The binder covered a stretch of β-strands and a neighbouring hydrophobic loop on its target, protein unc-119 homolog B-A-like from Neopterygii. All structures and effects described here were computed, and none was confirmed by experiment.

Target sequence: MEGQEETSAEEEYQTPTWESGVEQEEEMLVCEGVEDWNGFISGGATAGGAEQEEVVTEWRPGEPVGPQHVLRLNSYTKEYLCSLEDNIYNVNFSRFKIRDVVSGAVILDIKKHQPTEIQDIIELDTNRFIRYHFSPAFLTLREIGATLEFTVGSKALNRFRLIERHFFRNLLLKTFDFEIGFCIPHSRNTCEHIYCLPDLEPNIVEEMIGNPFETRSDSFYFVNNKLIMHHKAEYSFTAGMDPSSG

Starting minibinder, 74 residues: RRFPIRRGTKPRLELPDGAEVFYDYRLDAEDTDETITLYLVRDGFLFKAIVNANDYSLLSFDLVEDEDELARFE

Computed backbone of the complex, before any changes:
């Protein structure tokens, strides 16, 4: 794990010392194998190991899905609760960065919107799933900063909100609830959310490391309490380990 | 220094005219037919960014010093 950080040295009016908030970072990722946003599901039969099975219940039109609904869920979702067409605001994510807050080290930095795989057009329904490959050391971190960059289409986002729920198997590890706020049409927005990682019992940590991709998250995005996007992820914590070690 | 300071990298807002605004977090927004006002906290101070509601250009970005306006967020 490297202790690198990025400075936003774009000279915020040249106040020299009081506030970088970000130290310098190296570009290199600690863990490799993170999928591109645009290539989530299109490349991922196995990444979609979240199942191409016919979802038992497709999202039902007319059923309200708001923050209260997702906050009461008892398990990781088996299906997406909204369709790609529910993103009527044309929100597009262009960067996702994770840093360790204490050390400032950048753990992951996906900077690129990837437009040009013709094959992606054919697989259109599937850009909402990713697998992350972290080292076991990730589970020792206390706080991480997750930076999200996105653009907004022609409609303003009123009360843009992210609720993210993390599970290991059937165990809810943590729920995060972040208010992003009002977003101006045609703007590009960068925000950072601080994730305070749960204190997990050592045996749970050991099981998470030993069982790749059984740790999962649902990310739900709302505008005015209406679900507009739903992303899913799975996690491994074996990066850098000898595959034969036990 | 009436508002909490948050740790971390400052969020950035880029408007379509190319203007950039750095802040710690957003508190509120008001819009009219002519303007959109964003209330933003930066280093414990309240700022407001006024944006043209038709072309989304930045009209101003100023510290809020009026006590009545500040009290709205207390």
């Amino acid at each position: 794990m490297e202790g690198q950080e990025e400075t936003s040295a774009e000279e915020e009016y040249q106040t020299p010392t009081w506030e970088s908030g970000v130290e310098q970072e190296e570009e290199m990722l600690v863990c490799e194998g993170v999928e591109d946003w645009n290539g989530f599901i299109s490349g991922g039969a196995t990444a979609g190991g979240a199942e191409q099975e016919e979802v038992v219940t497709e999202w039902r039109p007319g059923e309200p899905v708001g923050p209260q609904h997702v906050l009461r869920l008892n398990s990781y979702t088996k299906e997406y609760l909204c369709s790609l067409e529910d993103n009527i605001y044309n929100v597009n994510f262009s960067r996702f960065k994770i840093r360790d807050v204490v050390s400032g080290a950048v753990i992951l930095d996906i900077k690129k919107h990837q437009p040009t795989e013709i094959q992606d057009i054919i697989e259109l329904d599937t850009n909402r799933f990713i697998r992350y490959h972290f080292s076991p050391a990730f589970l020792t971190l206390r706080e991480i900063g997750a930076t999200l960059e996105f653009t907004v289409g022609s409609k303003a986002l009123n009360r843009f909100r992210l609720i993210e729920r993390h599970f290991f198997r059937n165990l809810l590890l943590k729920t995060f609830d972040f208010e992003i706020g009002f977003c101006i049409p045609h703007s590009r927005n960068t925000c950072e959310h601080i994730y305070c990682l749960p204190d997990l019992e050592p045996n749970i940590v050991e099981e998470m490391i030993g069982n790749p991709f059984e740790t999962r998250s649902d990310s739900f995005y709302f505008v005015n309490n209406k679900l507009i996007m739903h992303h899913k992820a799975e996690y491994s914590f074996t990066a850098g380990m000898d595959p034969s070690s036990g | 220094r009436r508002f909490p300071i948050r740790r971390g990298t400052k969020p950035r807002l880029e408007l379509p005219d190319g203007a950039e605004v750095f802040y710690d977090y957003r508190l509120d927004a008001e819009d009219t037919d002519e303007t959109i006002t964003l209330y933003l906290v930066r280093d414990g101070f309240l700022f407001k960014a006024i944006v043209n509601a038709n072309d989304y250009s930045l009209l101003s970005f100023d510290l809020v010093e009026d006590e009545d306006e500040l009290a709205r967020f207390e």

In the starting model, the binder's first strand paired with the target through backbone hydrogen bonds from Arg12 to target Thr190 and from Glu14 to target Arg188. Binder residues Leu15, Ala29, Ile36, Leu38, Val51 and Tyr56 gathered around Phe182 and Ile184 of the target loop. Each variant was built on and compared with the current lead, initially this starting design.

Variant 1, E14N+R42L, had a strongly negative predicted effect. Binder Glu14 had lain against target Arg188 and formed a salt bridge with it, whereas Arg42, in the third strand, had no lasting contact. The variant could not be placed reliably on the target. Loss of the charge pair was a plausible cause, although the two replacements were not separated.

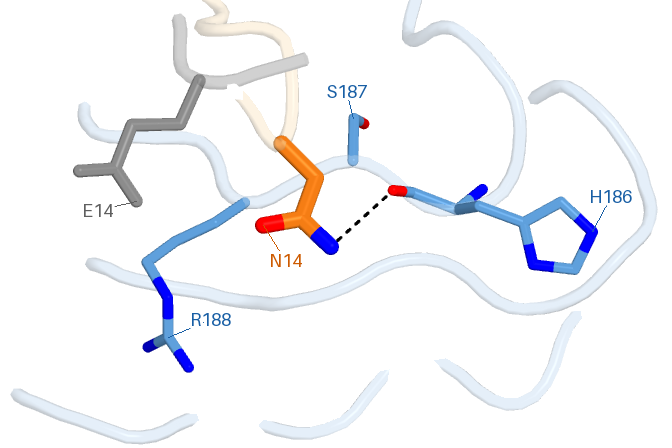
E14N near target His186, Ser187 and Arg188, with the old side chain in gray, the new one in orange and target residues in blue. In every panel, a dashed line is a polar contact in that particular model; the description keeps to bonds found in a majority of the models.

For variant 2, L13D, the predicted effect was large and negative. Leu13, in the binder's first strand, had only grazed target Ser187, Arg188 and Asn189, yet aspartate left no dependable binding mode. Such light contacts did not explain the result; a charge here may have disturbed the packing that positioned the strand.

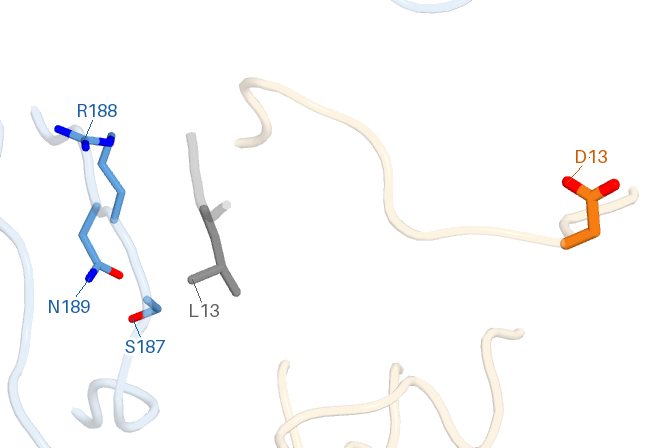
L13D, overlaid on the earlier pose, beside target Ser187, Arg188 and Asn189.

Variant 3 combined R12N+L15Y, with a sharply negative predicted effect. In the current lead, Arg12 paired with the backbone of target Thr190 and Leu15 rested on target Ile184. The new complex was too uncertain to interpret. Asparagine is a poor strand former and tyrosine might have crowded Ile184, so either could have contributed.

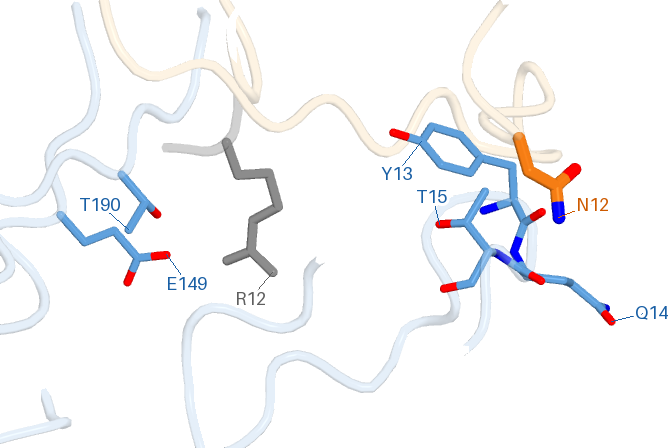
R12N, overlaid on the earlier pose, with target residues including Glu149 and Thr190.

R12Q+L13Y, variant 4, gave a strongly negative predicted effect. These adjacent binder positions had run alongside target residues Ser187 to Thr190, and no convincing arrangement remained after the change. Glutamine could in principle have kept the backbone bond to Thr190, while tyrosine needed more room than leucine, but their separate roles were unresolved.

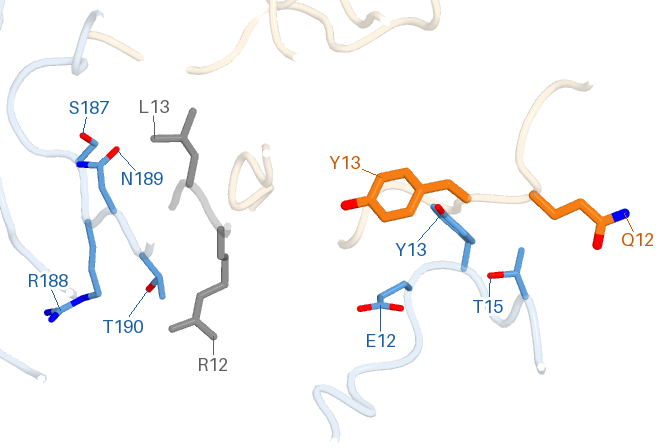
R12Q+L13Y, superposed on the earlier pose, with target residues including Ser187 to Thr190.

In variant 5, R12Y+R42Y, the predicted effect was negative by a wide margin. Binder Arg12 had bonded to target Thr190 through its backbone, and binder Arg42 had no consistent partner, so the old contacts did not show why docking became uncertain. Exchanging two charges for aromatic rings may have altered the binder's own surface or fold.

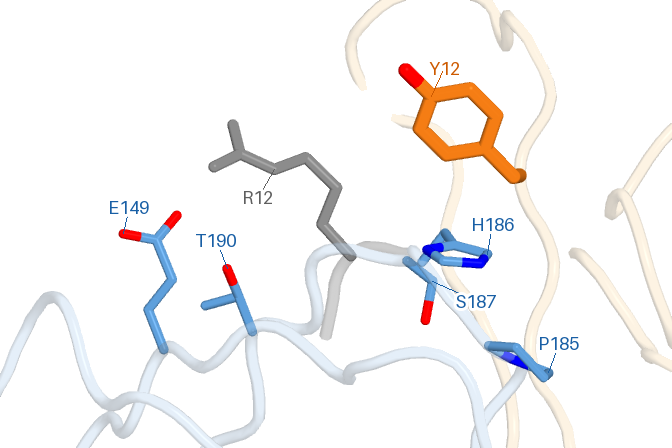
R12Y, superposed on the earlier pose, with target Glu149, Pro185, His186, Ser187 and Thr190.

Variant 6 carried Y23Q, and its predicted effect was strongly negative. Tyr23, in the binder's second strand, had made only marginal contact with target Thr190, but the glutamine variant had no trustworthy placement. The ring may have supported the binder's sheet, a role that contacts with the target would not reveal.

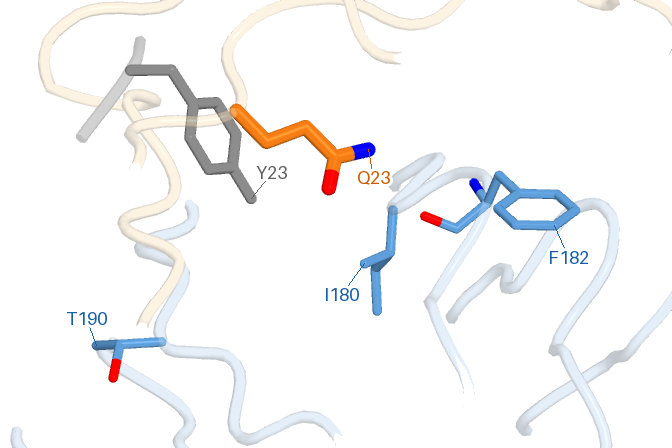
Y23Q, overlaid on the earlier pose, with target Ile180, Phe182 and Thr190.

With R12M+L13K, variant 7 showed a large negative predicted effect. The pairing of binder residue 12 with target Thr190 could no longer be assigned, as the whole complex was uncertain. Every variant that removed binder Leu13 had fared poorly, consistent with a need for an aliphatic side chain there, though only L13D tested that position alone.

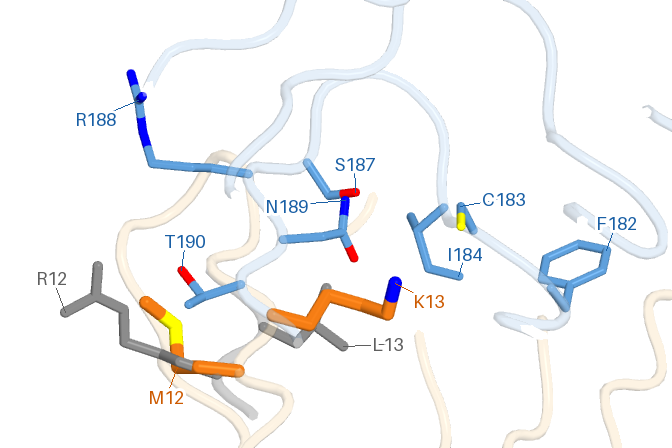
R12M+L13K, set on the earlier pose, with target residues including Phe182, Ile184 and Ser187 to Thr190.

The single replacement E14L, variant 8, had a strongly negative predicted effect. Leucine kept the backbone bond and packing with target Arg188 but could not form the salt bridge. The binder also moved: its Arg26 lost a hydrogen bond to target Asn189, and its Ile36 and Leu38 parted from target Ile184. Together with variant 1, this suggested that an acidic residue opposite Arg188 helped hold the starting design in position.

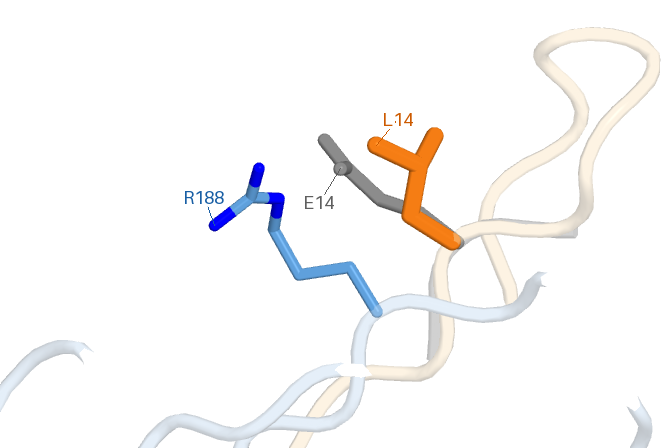
E14L beside target Arg188, with the old binder overlaid on the new pose.

Variant 9 introduced P11M, and the predicted effect was positive. Methionine, like the proline before it, lay against target Cys191 from the first strand. The binder shifted and gained backbone hydrogen bonds from Gly8 to target Ile194 and from Lys10 to target Glu192, while its Arg26 settled against target Phe182. Bonds from Thr9 to target Glu192 and from Arg26 to target Asn189 were lost. Proline constrains the backbone and lacks an amide hydrogen, so its removal probably allowed a longer, more regular strand pairing. This variant became the current lead.

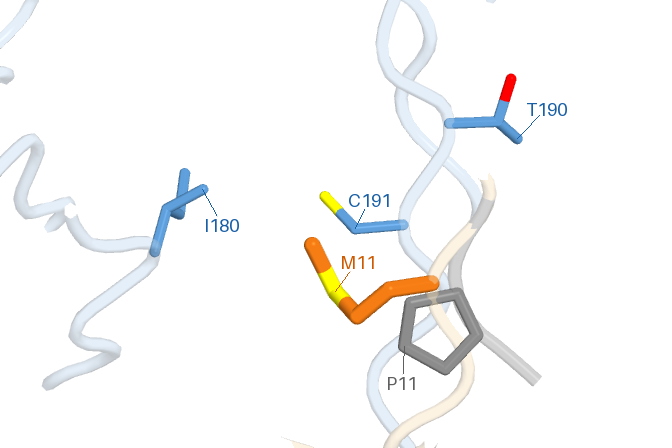
P11M near target Ile180, Thr190 and Cys191, with the old binder overlaid on the new pose.

For variant 10, R12K+D31V, the predicted effect was positive. Lysine preserved the backbone bond to target Thr190. In the second strand, Asp31 had lacked a stable contact, whereas valine reached target Phe182, and in the adjusted pose binder Arg26 bonded to the backbone of target Ile180. Extra nonpolar cover for the phenyl ring was a reasonable explanation, but neither replacement was tested alone. Both were carried forward.

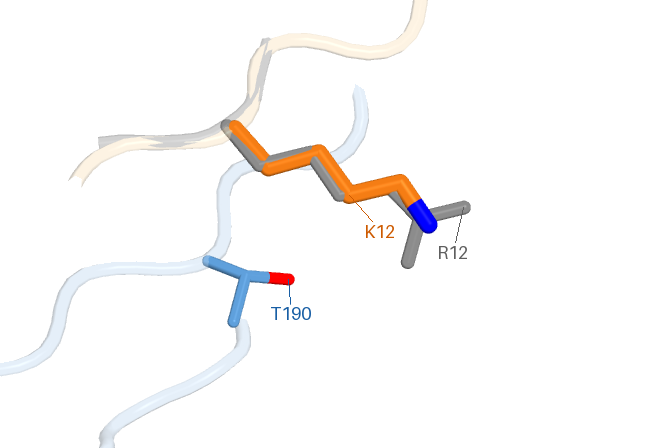
R12K beside target Thr190.

G8Y, variant 11, was neutral in its predicted effect. Gly8, in the loop before the binder's first strand, had used its backbone to bond with target His193 and Ile194. Tyrosine retained both bonds and added packing against Ile194 as the pose shifted. The extra contact brought no evident benefit, and the current lead kept glycine.

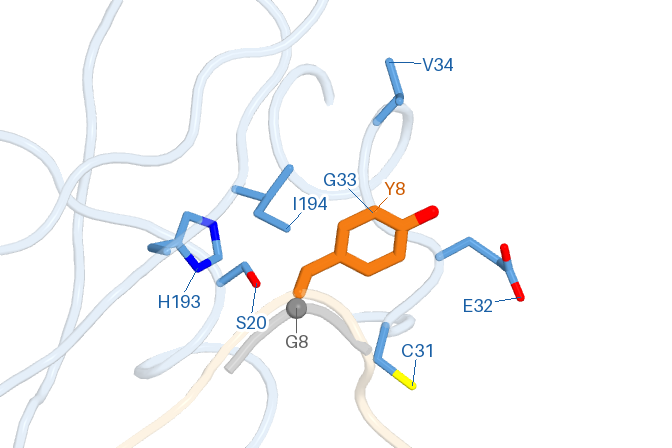
G8Y with target residues including Cys31, Val34, His193 and Ile194.

Variant 12 paired R6S+R26I and had a positive predicted effect. Binder loop position 6 made no persistent contact before or after. Arg26, in the second strand, had bonded to the backbone of target Ile180 and Phe182 and lain against Gly181 and Phe182; isoleucine only brushed these residues. As the binder moved, however, its Leu38 recovered packing on target Phe182 and Ile184. Better seating of the hydrophobic patch may have outweighed the lost bonds, although the gain could not be assigned to either replacement. Both entered the current lead.

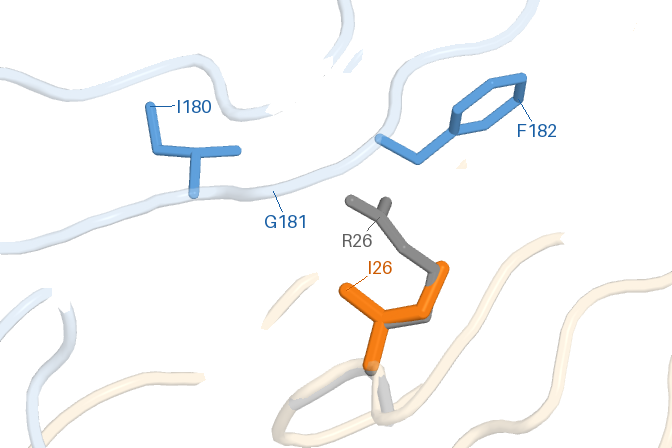
R26I near target Ile180, Gly181 and Phe182, with the old binder superposed on the new pose.

In variant 13, R7N+I36M, the predicted effect was negligible. Binder loop residue 7 exchanged faint contacts with target Cys31 and Ile194 for an equally faint one with Trp37. In the third strand, Met36 kept isoleucine's contacts with target Phe182 and Ile184 and extended to Pro185. The patch appeared to accept a longer nonpolar side chain with some repositioning, but the pair was not retained.

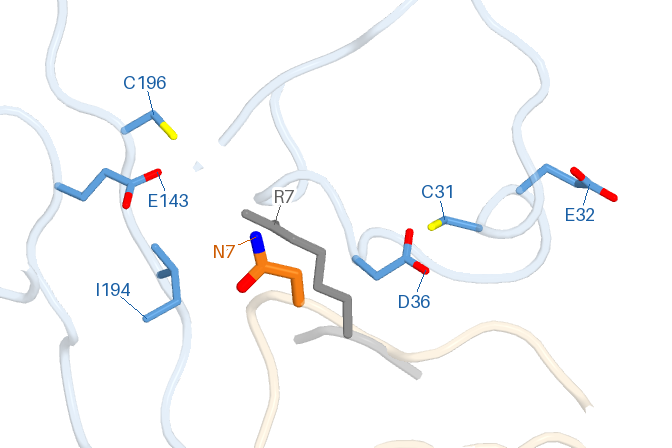
R7N with target residues including Cys31, Glu143 and Ile194.

Variant 14, G8I+V51L, had no appreciable predicted effect. Ile8 maintained the backbone bond to target Ile194 and reached target Phe178, while Leu51, in the fourth strand, met target Ile184 as valine had. In the shifted pose, binder Thr9 traded its hydrogen bond with target His193 for packing, and binder Ile36 left target Phe182. Gains and losses may have cancelled, and the current lead was unchanged.

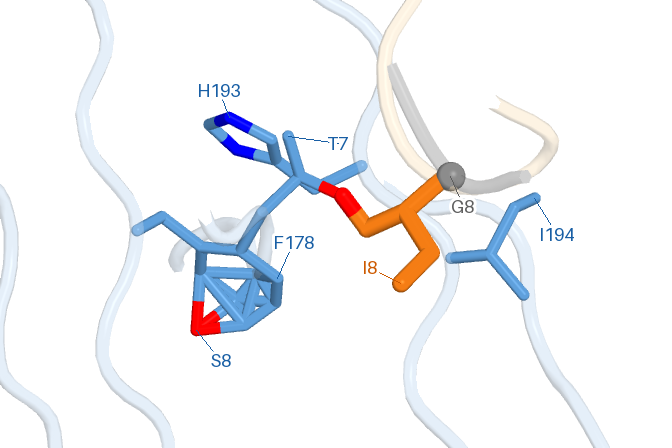
G8I with target residues including Phe178, His193 and Ile194.

The predicted effect of R7A+E14D, variant 15, was neutral. Binder residue 7 remained at the fringe of the interface, near target Ile194. Despite a shift in pose, Asp14 kept the backbone bond and packing with target Arg188, and it no longer had glutamate's close approach to the like-charged target Glu149. Removing that possible repulsion gave no net advantage in this pair, and neither replacement was kept.

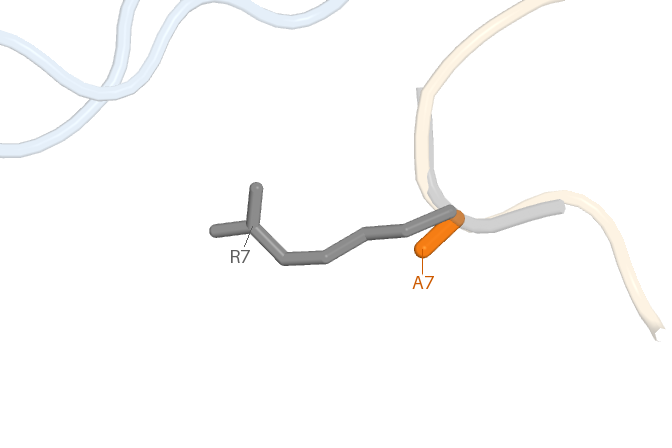
R7A, with the old binder overlaid on the new pose and no target residue near enough to be drawn.

Variant 16 contained K10N+I36M, with essentially no predicted effect. Asn10 bonded to target Glu192 as lysine had, in keeping with an interaction between backbones. Met36 again added target Pro185 to its contacts with Phe182 and Ile184, and as the pose moved, binder Thr9 went from hydrogen bonding with target His193 to resting against it. The current lead was retained.

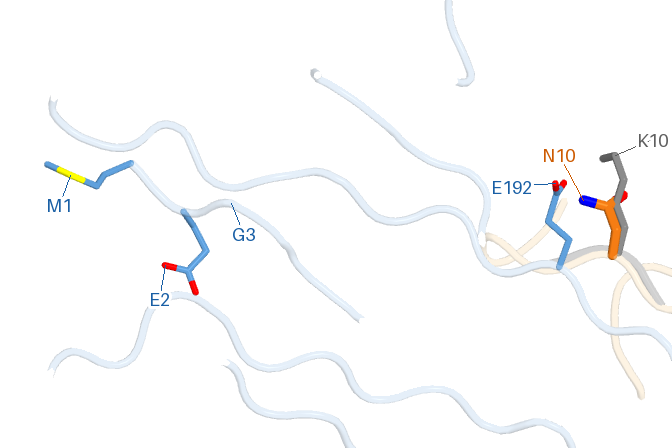
K10N with target Met1, Glu2, Gly3 and Glu192.

The best design overall was variant 12, which carried R6S+P11M+R12K+R26I+D31V. Relative to the start, the combined predicted effect was strongly positive, and the interface was modelled with confidence.

Final sequence: RRFPISRGTKMKLELPDGAEVFYDYILDAEVTDETITLYLVRDGFLFKAIVNANDYSLLSFDLVEDEDELARFE

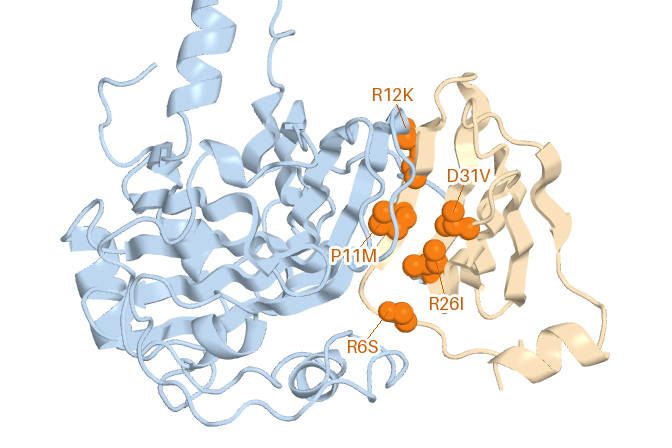
The final complex, with the target in pale blue, the binder in pale orange and side chains that differ from the start as orange spheres.

Taken together, the predictions favored a binder that paired its backbone with the target strand, using positions 8, 10, 12 and 14 opposite target Ile194, Glu192, Thr190 and Arg188. Methionine was preferred to proline at position 11, where it lay against target Ile180 and Cys191. Position 14 appeared to suit an acidic residue, although its salt bridge was absent from the final model. Only arginine or lysine at position 12 occurred in well-defined complexes, but every change there came with a second replacement.

The predictions also favored nonpolar cover for the target loop: binder Ala29 and Val31 against Phe182; Leu13, Leu15 and Val51 against Ile184; and Ile36 and Leu38 against both. Binder Tyr56 spanned target Ile184 to His186, and binder Pro16 met His186. Larger side chains at positions 8, 36 and 51 offered no evident gain in the variants tried, and the hydrogen bonds of binder Arg26 were dispensable. The replacements most clearly disfavored were a negative charge in place of Leu13, glutamine in place of the Tyr23 ring, and a nonpolar residue in place of Glu14.